Designing a nanobody against a mycobacterial monooxygenase

A lone histidine sits between leucines on a strand of the target, an antibiotic biosynthesis monooxygenase from Mycobacteriaceae. That strand, the nearby loops and some polar helical residues form the site for a 126-residue nanobody. Nothing here is measured: structures and binding effects alike are computational predictions.

Target sequence: MSPTLLHLPILAGQTPETKEFLAELSGPRAQAYAESQRALEVGKEAWFITRSGDDDILVAYLESVDFAVALQRMSASAQPFDRWFKDRLRSCTGLDLDNPPAMSLPELAAYYTES

Starting nanobody: QVQLVESGGGPVEAGGSLRLSCAASGRTDDIVAMAWFRQAPGKEREFLSVLIEYNGKASIADSVKGRFTMSRDPAKITVYLQMNGLKPEDTAVYYCAAIYPDPRSGSSVFRYDYDWGQGTQVTVSS

Co-folded model of the target and the binder:
Amino acid sequence: MSPTLLHLPILAGQTPETKEFLAELSGPRAQAYAESQRALEVGKEAWFITRSGDDDILVAYLESVDFAVALQRMSASAQPFDRWFKDRLRSCTGLDLDNPPAMSLPELAAYYTES
Amino acid sequence: QVQLVESGGGPVEAGGSLRLSCAASGRTDDIVAMAWFRQAPGKEREFLSVLIEYNGKASIADSVKGRFTMSRDPAKITVYLQMNGLKPEDTAVYYCAAIYPDPRSGSSVFRYDYDWGQGTQVTVSS
Repeated sequence: MSPTLLHLPILAGQTPETKEFLAELSGPRAQAYAESQRALEVGKEAWFITRSGDDDILVAYLESVDFAVALQRMSASAQPFDRWFKDRLRSCTGLDLDNPPAMSLPELAAYYTES
Repeated sequence: QVQLVESGGGPVEAGGSLRLSCAASGRTDDIVAMAWFRQAPGKEREFLSVLIEYNGKASIADSVKGRFTMSRDPAKITVYLQMNGLKPEDTAVYYCAAIYPDPRSGSSVFRYDYDWGQGTQVTVSS
């Protein structure tokens, strides 16, 4: 699996909504989230919120077999959880996973795993 | 670029109401959100409310929840801030902002640009 990092600025005023969204992933939606991640072939995903200047940034770290394929599968998915996920992420960050923009991903500079 | 024209500010007595308007024109196709901020003398700019363009949902800052509401006219790119129960501490310049993707976002960091209106003065007397 390959590491990927995303930086997604949180829209003005949407940090409380973002925290609520993330809490649902580890709470009542945890099973549906796990099923979606298995279908995308994502083996690890961690979410962070950090401050940069006056802005809050949603940072995603994930490990997948192929991130471009995972992104394509999410874009094409009409599964109820995936639609909810895309809607919530769009409300928080403006990122439209039904029509993802072109972006350059951060370069992987170093990686350690114990196995 | 987006041009933003705010209106509806002015003097008001404590307990009164005002309705601010912000009309957007120009290149509005890429707007992802519209927002209201205010800045009192000697203070940092304060977030008040945001309306998400694609679904029309608004969020209000806790400091003004219950007194302020944000809405839009779907036929126009116009947003409103309804301000009720005004207090002297609400005295500030009120700004409208349009939020959209930074065209230089081909970097490894996804970013937004803001276009700002000129601001409208709200003065609440005791």

Numbering runs sequentially along each chain and follows no antibody scheme. At the start, the binder's CDR2 meets target Q14, D87, R90 and S91, while its framework F47 covers target A12 and G13. In CDR3, binder F110 and Y112 lie against target L8, P9, L11 and P101. Each round modifies the baseline, the best design so far.

Would you expect Y54N/S108L/V109N/F110V to destabilise the complex? Yes, it is predicted to be greatly destabilised. In the baseline, binder Y54 hydrogen-bonds to target D87, S108 rests on target L105 and P106, V109 grazes target H7, and F110 covers target L8, P9 and P101. The variant cannot be placed reliably, so its contacts are unknown. Losing both aromatic rings may remove useful surface, but no substitution can be blamed alone.

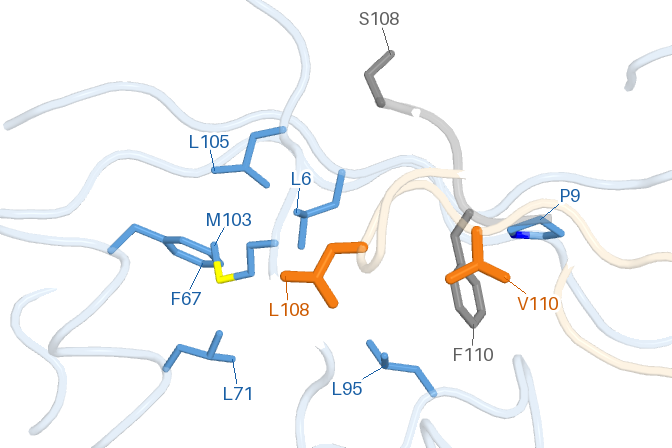
Binder F110V/S108L is shown near target P9, L95, M103 and L105, with old side chains gray, new ones orange and target residues blue. Throughout, dashed lines are the polar contacts of just the one model drawn; the text goes by what most predictions agree on, which may be fewer bonds.

Does V50T/Y54R/G106D/S108T compromise binding relative to the baseline? Yes, predicted binding suffers severely. Binder V50 originally touches target Q14, and G106 skims target S104. No dependable arrangement emerges for the variant. Arginine at binder position 54 might be repelled by target R90 despite the nearby D87, though the other substitutions could matter as much.

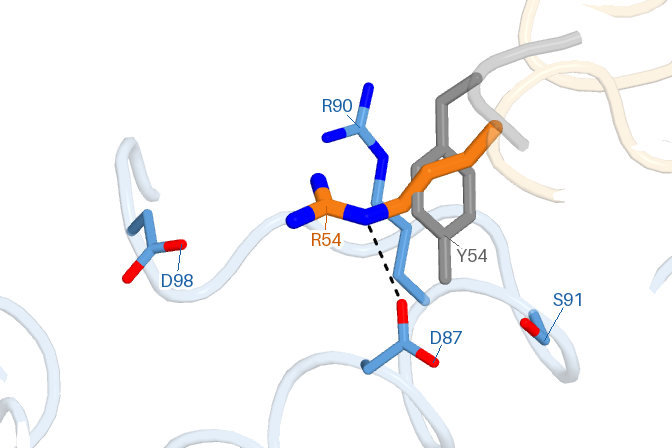
Binder Y54R is shown with target D87, R90, S91 and D98.

Suppose Y54H/V109Y were present. Would the nanobody become a poorer binder? No, it is predicted to be a much better one, and it becomes the baseline. The smaller H54 gives up the bond to target D87's backbone but still hydrogen-bonds to that residue and touches target R90 and S91. Binder Y109 lies against target H7 and hydrogen-bonds to it, which valine's side chain cannot do. Binder I52 also reaches target S91. Either substitution, or both, could supply the gain.

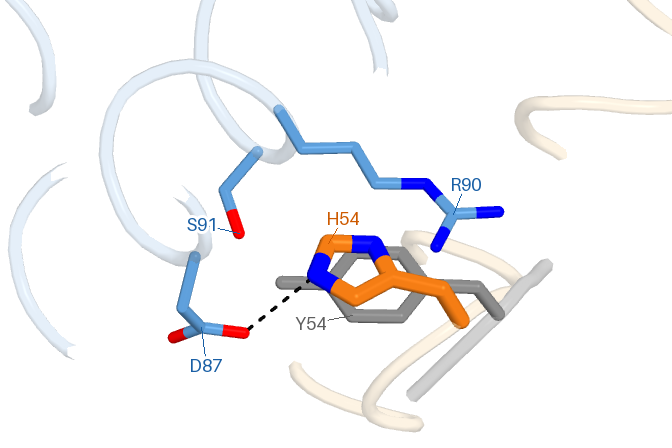
Binder Y54H is shown with target D87, R90 and S91.

Any binding penalty from V50F/H54D/N55H/I99M? Yes, a large predicted penalty. Binder H54 and N55 both hydrogen-bond to target D87 in the baseline, while I99 only brushes target L11 and A12. The new contacts are uncertain. An aspartate facing target D87 would plausibly be repelled, and phenylalanine might crowd target Q14.

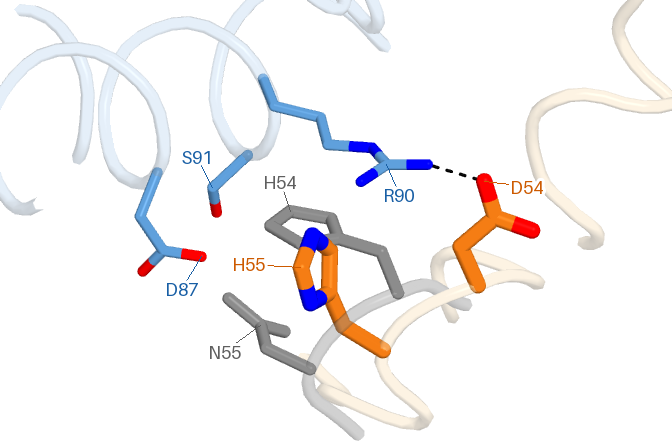
Binder H54D/N55H is shown with target D87, R90 and S91.

Is the I52R variant predicted to bind less well than the baseline? Yes, far weaker binding is predicted. Binder I52 sits against target Q14 and S91, and with the long, charged arginine there the complex has no trustworthy model. The contacts do not explain why.

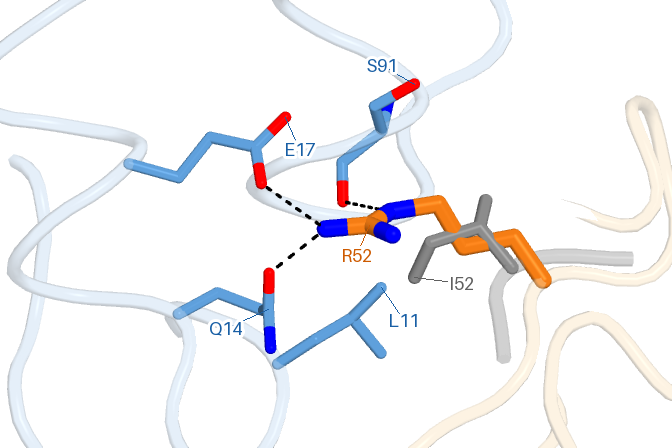
Binder I52R is shown with target L11, Q14, E17 and S91.

Would you expect P101L in the binder's CDR3 to destabilise the complex? No, the complex is predicted to be stabilised, and P101L is carried forward. The proline makes no lasting contact, whereas leucine reaches target P9 and L95, a nonpolar surface suited to its branched side chain. Binder A33 and I99 also settle against target L11, and Y112 against target I10, suggesting a closer fit overall.

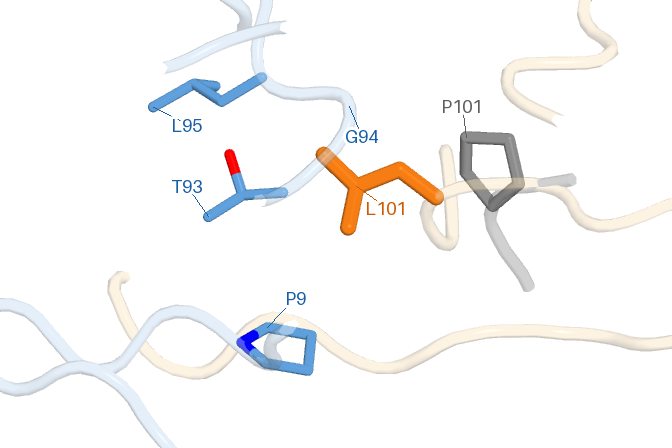
Binder P101L is shown with target P9, T93, G94 and L95.

Does M34I/I52R compromise binding? No, predicted binding roughly matches the baseline, which stays. Binder position 34, in CDR1, remains out of steady contact. R52 now forms a salt bridge with target E17 and hydrogen-bonds to target Q14 and the S91 backbone. Binder S108 shifts from target P106 towards L5 and L6, and F110 loses target P9. Arginine may be tolerated now because binder L101 steadies the complex.

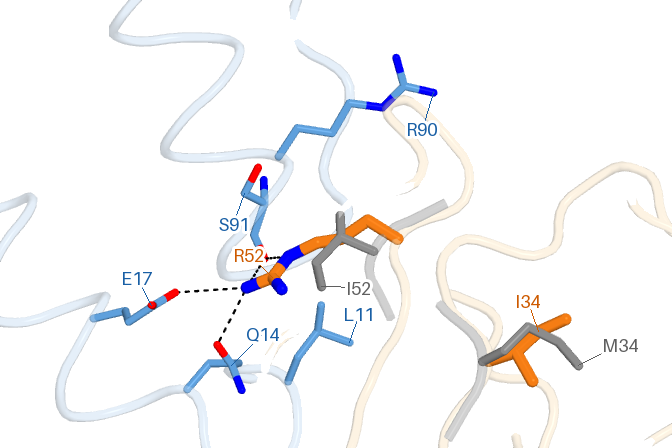
Binder I52R/M34I is shown with target Q14, E17 and S91.

Suppose I52R/G106K were present. Would this be a poorer binder? No, it is modelled as about as good, and the baseline is unchanged. Binder R52 repeats its polar contacts, and K106 bonds through its backbone to target S104, which glycine only skims. Contacts from binder S108 to target P106 and from F110 to target P9 again disappear, perhaps offsetting the new bonds.

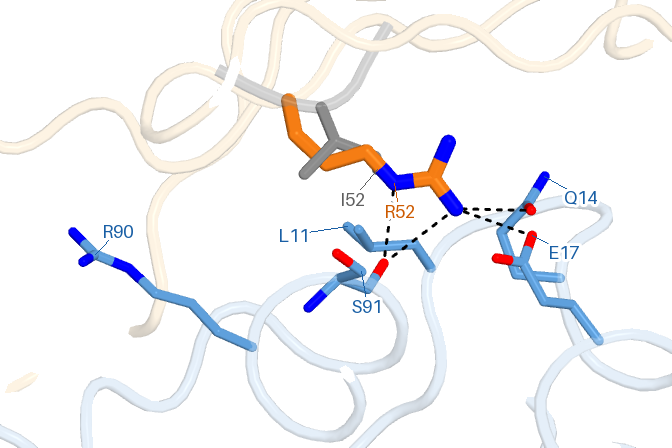
Binder I52R is shown with target L11, Q14, E17, R90 and S91.

Any binding penalty from I52R/K57R/D102E/S108L? None is predicted, and no bonus either, so the baseline stands. Binder R52 pairs with target E17, R57 adds a salt bridge to target D87, and E102 stays uninvolved. Binder L108 spreads over target L5, L6, F67, M103 and P106 and bonds to the H7 backbone. However, binder N55 loses target S91 and F110 loses target P9. Extra contacts need not improve a prediction.

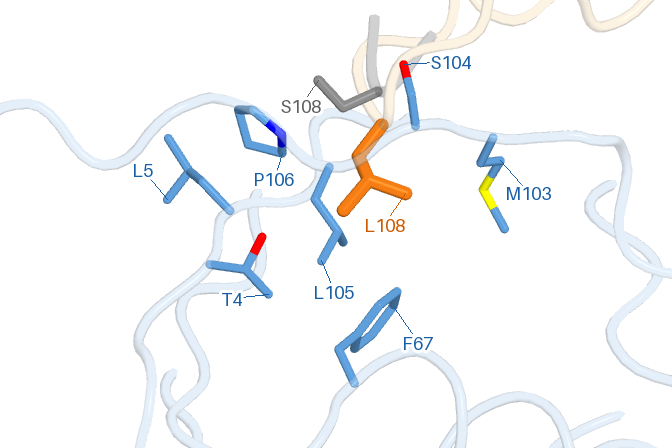
Binder S108L is shown with target L5, F67, M103 and P106.

Is the I52R/R104D/G106K/S108G variant expected to bind less well? No, better binding is predicted, and all four substitutions enter the baseline. Binder G108 makes backbone hydrogen bonds with target H7 and S104, while S107 takes over the contact with target L105 and P106. Binder Y109 gains hydrogen bonding to target H7, though F110 leaves target P9. Binder R52 again engages target E17, and D104 and K106 make no steady contact. Since I52R/G106K alone is neutral, S108G or R104D probably makes the difference, with glycine's flexibility offering a plausible route to backbone pairing.

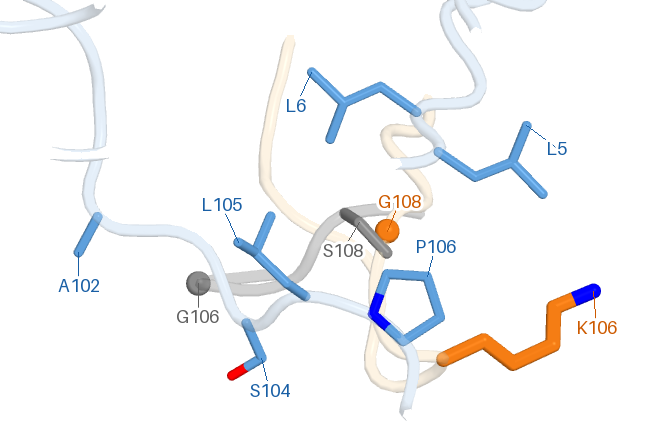
Binder S108G/G106K is shown with target L6, S104, L105 and P106.

Would you expect R52Y/P103R/G108Y/Y109R to destabilise the complex? Yes, strong destabilisation is predicted. Binder Y52 keeps a hydrogen bond to target Q14 but lacks the charge to pair with E17. Binder Y108 loses the backbone bonds and replaces S107 on target L105 and P106. Binder R109 touches target H7 without bonding, and position 103 stays marginal. The damage may therefore come from both CDR2 and CDR3.

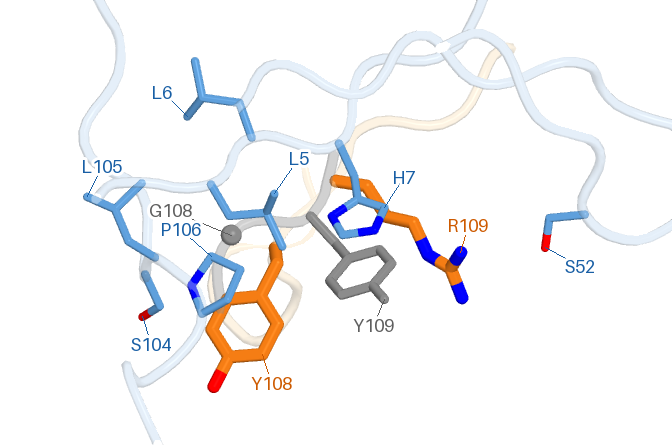
Binder G108Y/Y109R is shown with target H7, S104, L105 and P106.

Does L101Y/P103G/S107Y/G108M compromise binding? Yes, predicted binding falls sharply. Binder Y101 keeps leucine's contacts and adds bonds to the backbone of target T93 and L95, while G103 gives up only a glancing touch. Binder Y107 bonds to target S104, and M108 retains the backbone pairing while reaching target L6, F67 and M103. These local contacts do not explain the drop. A clue may lie in CDR2, where H54 loses its bond to target D87 and N55 its bond to target S91, as though a bulkier CDR3 shifts the binder.

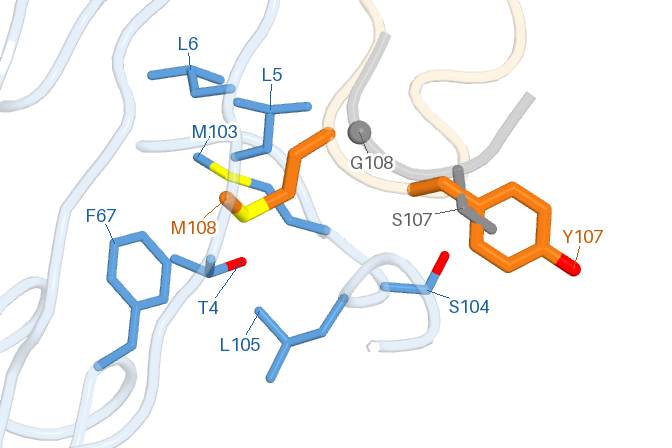
Binder G108M/S107Y is shown with target L6, F67, M103 and S104.

Suppose S107T/G108M/Y109N/D113K were present. Would the nanobody become a poorer binder? Yes, a far poorer one is predicted. Binder T107 slips off the target's S104–P106 loop, and M108 merely grazes target S104. Binder N109 still reaches target H7, bonding to its backbone, and position 113 remains uninvolved. Binder L101 also loses target P9 and L95, and V32 loses target G94, suggesting a wider loosening.

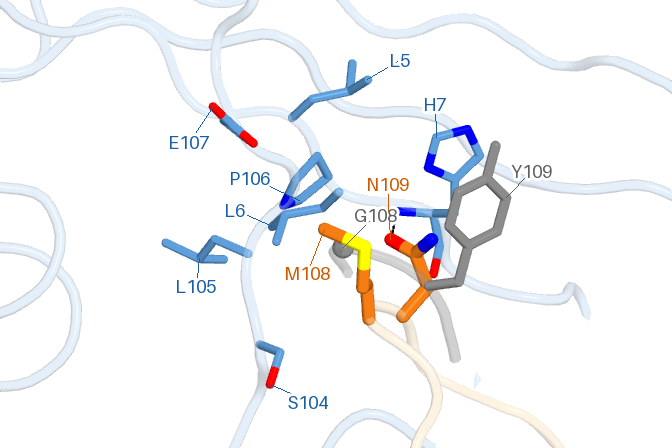
Binder G108M/Y109N is shown with target H7, S104, L105 and P106.

Any binding penalty from H54Y/L101V/S107T/Y109R? Yes, a heavy computed penalty. Binder Y54 regains its bond to the backbone of target D87 but no longer touches S91. Binder V101 appears too short to reach target P9, G94 and L95, and T107 again loses the target loop. Binder R109 loses the hydrogen bond to target H7, and G108 its backbone pairing there. These CDR3 losses are the likelier cause, although none is isolated.

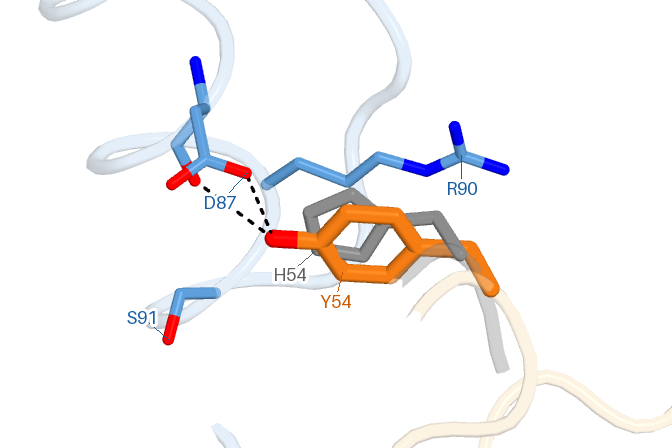
Binder H54Y is shown with target D87, R90 and S91.

Would the R52K/F110L variant be expected to bind less well than the baseline? Yes, weaker binding is predicted. Binder K52 preserves the salt bridge to target E17 and bonds to Q14 and S91. Binder L110 keeps the backbone bond to target H7 and picks up P9, but misses target L95 and P101, which the larger ring covers. Binder N55 and Y109 also lose hydrogen bonds. Reduced nonpolar coverage is a reasonable explanation, though lysine may contribute.

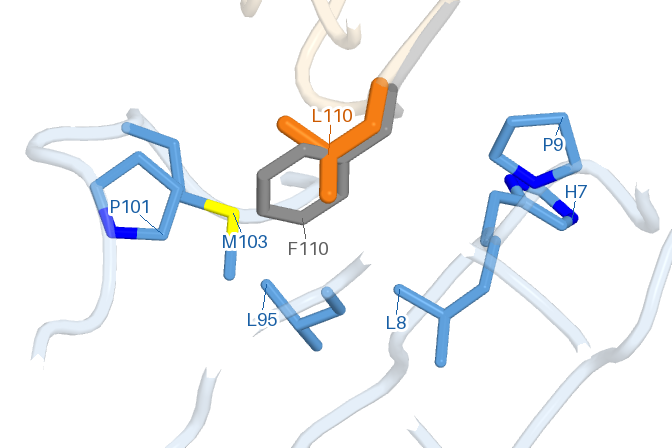
Binder F110L is shown with target H7, L8, P9, L95, P101 and M103.

The best design comes from round ten. It carries I52R/Y54H/P101L/R104D/G106K/S108G/V109Y and is predicted to bind far better than the start, with a confidently modelled interface.

Final nanobody: QVQLVESGGGPVEAGGSLRLSCAASGRTDDIVAMAWFRQAPGKEREFLSVLREHNGKASIADSVKGRFTMSRDPAKITVYLQMNGLKPEDTAVYYCAAIYLDPDSKSGYFRYDYDWGQGTQVTVSS

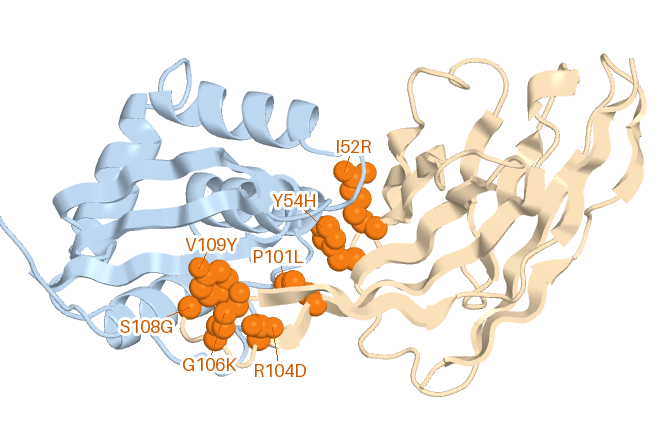
The whole final complex is shown with the target pale blue, the binder pale orange and side chains that differ from the start as orange spheres.

The predictions favor a binder whose CDR3 covers the nonpolar surface around target L8, P9, L11 and L95, using leucine at 101 and aromatic rings at 110 and 112. Leucine is the only gain isolated by a single substitution, and Y112 is never varied. Beside target H7 and S104, they favor small binder residues, S107 and G108, followed by a hydrogen-bonding Y109. In CDR2 they favor polar H54 and N55 facing target D87 and S91, and accept R52 opposite target E17 in designs that also carry L101.

The predictions discourage I52R before that leucine is present. With less certainty, because the substitutions come in groups, they also discourage acid facing target D87, smaller side chains at binder 101 or 110, replacing binder S107 or Y109, and methionine or tyrosine at binder 108. Above all, they favor keeping CDR2 and CDR3 seated together over adding contacts to one at the other's expense.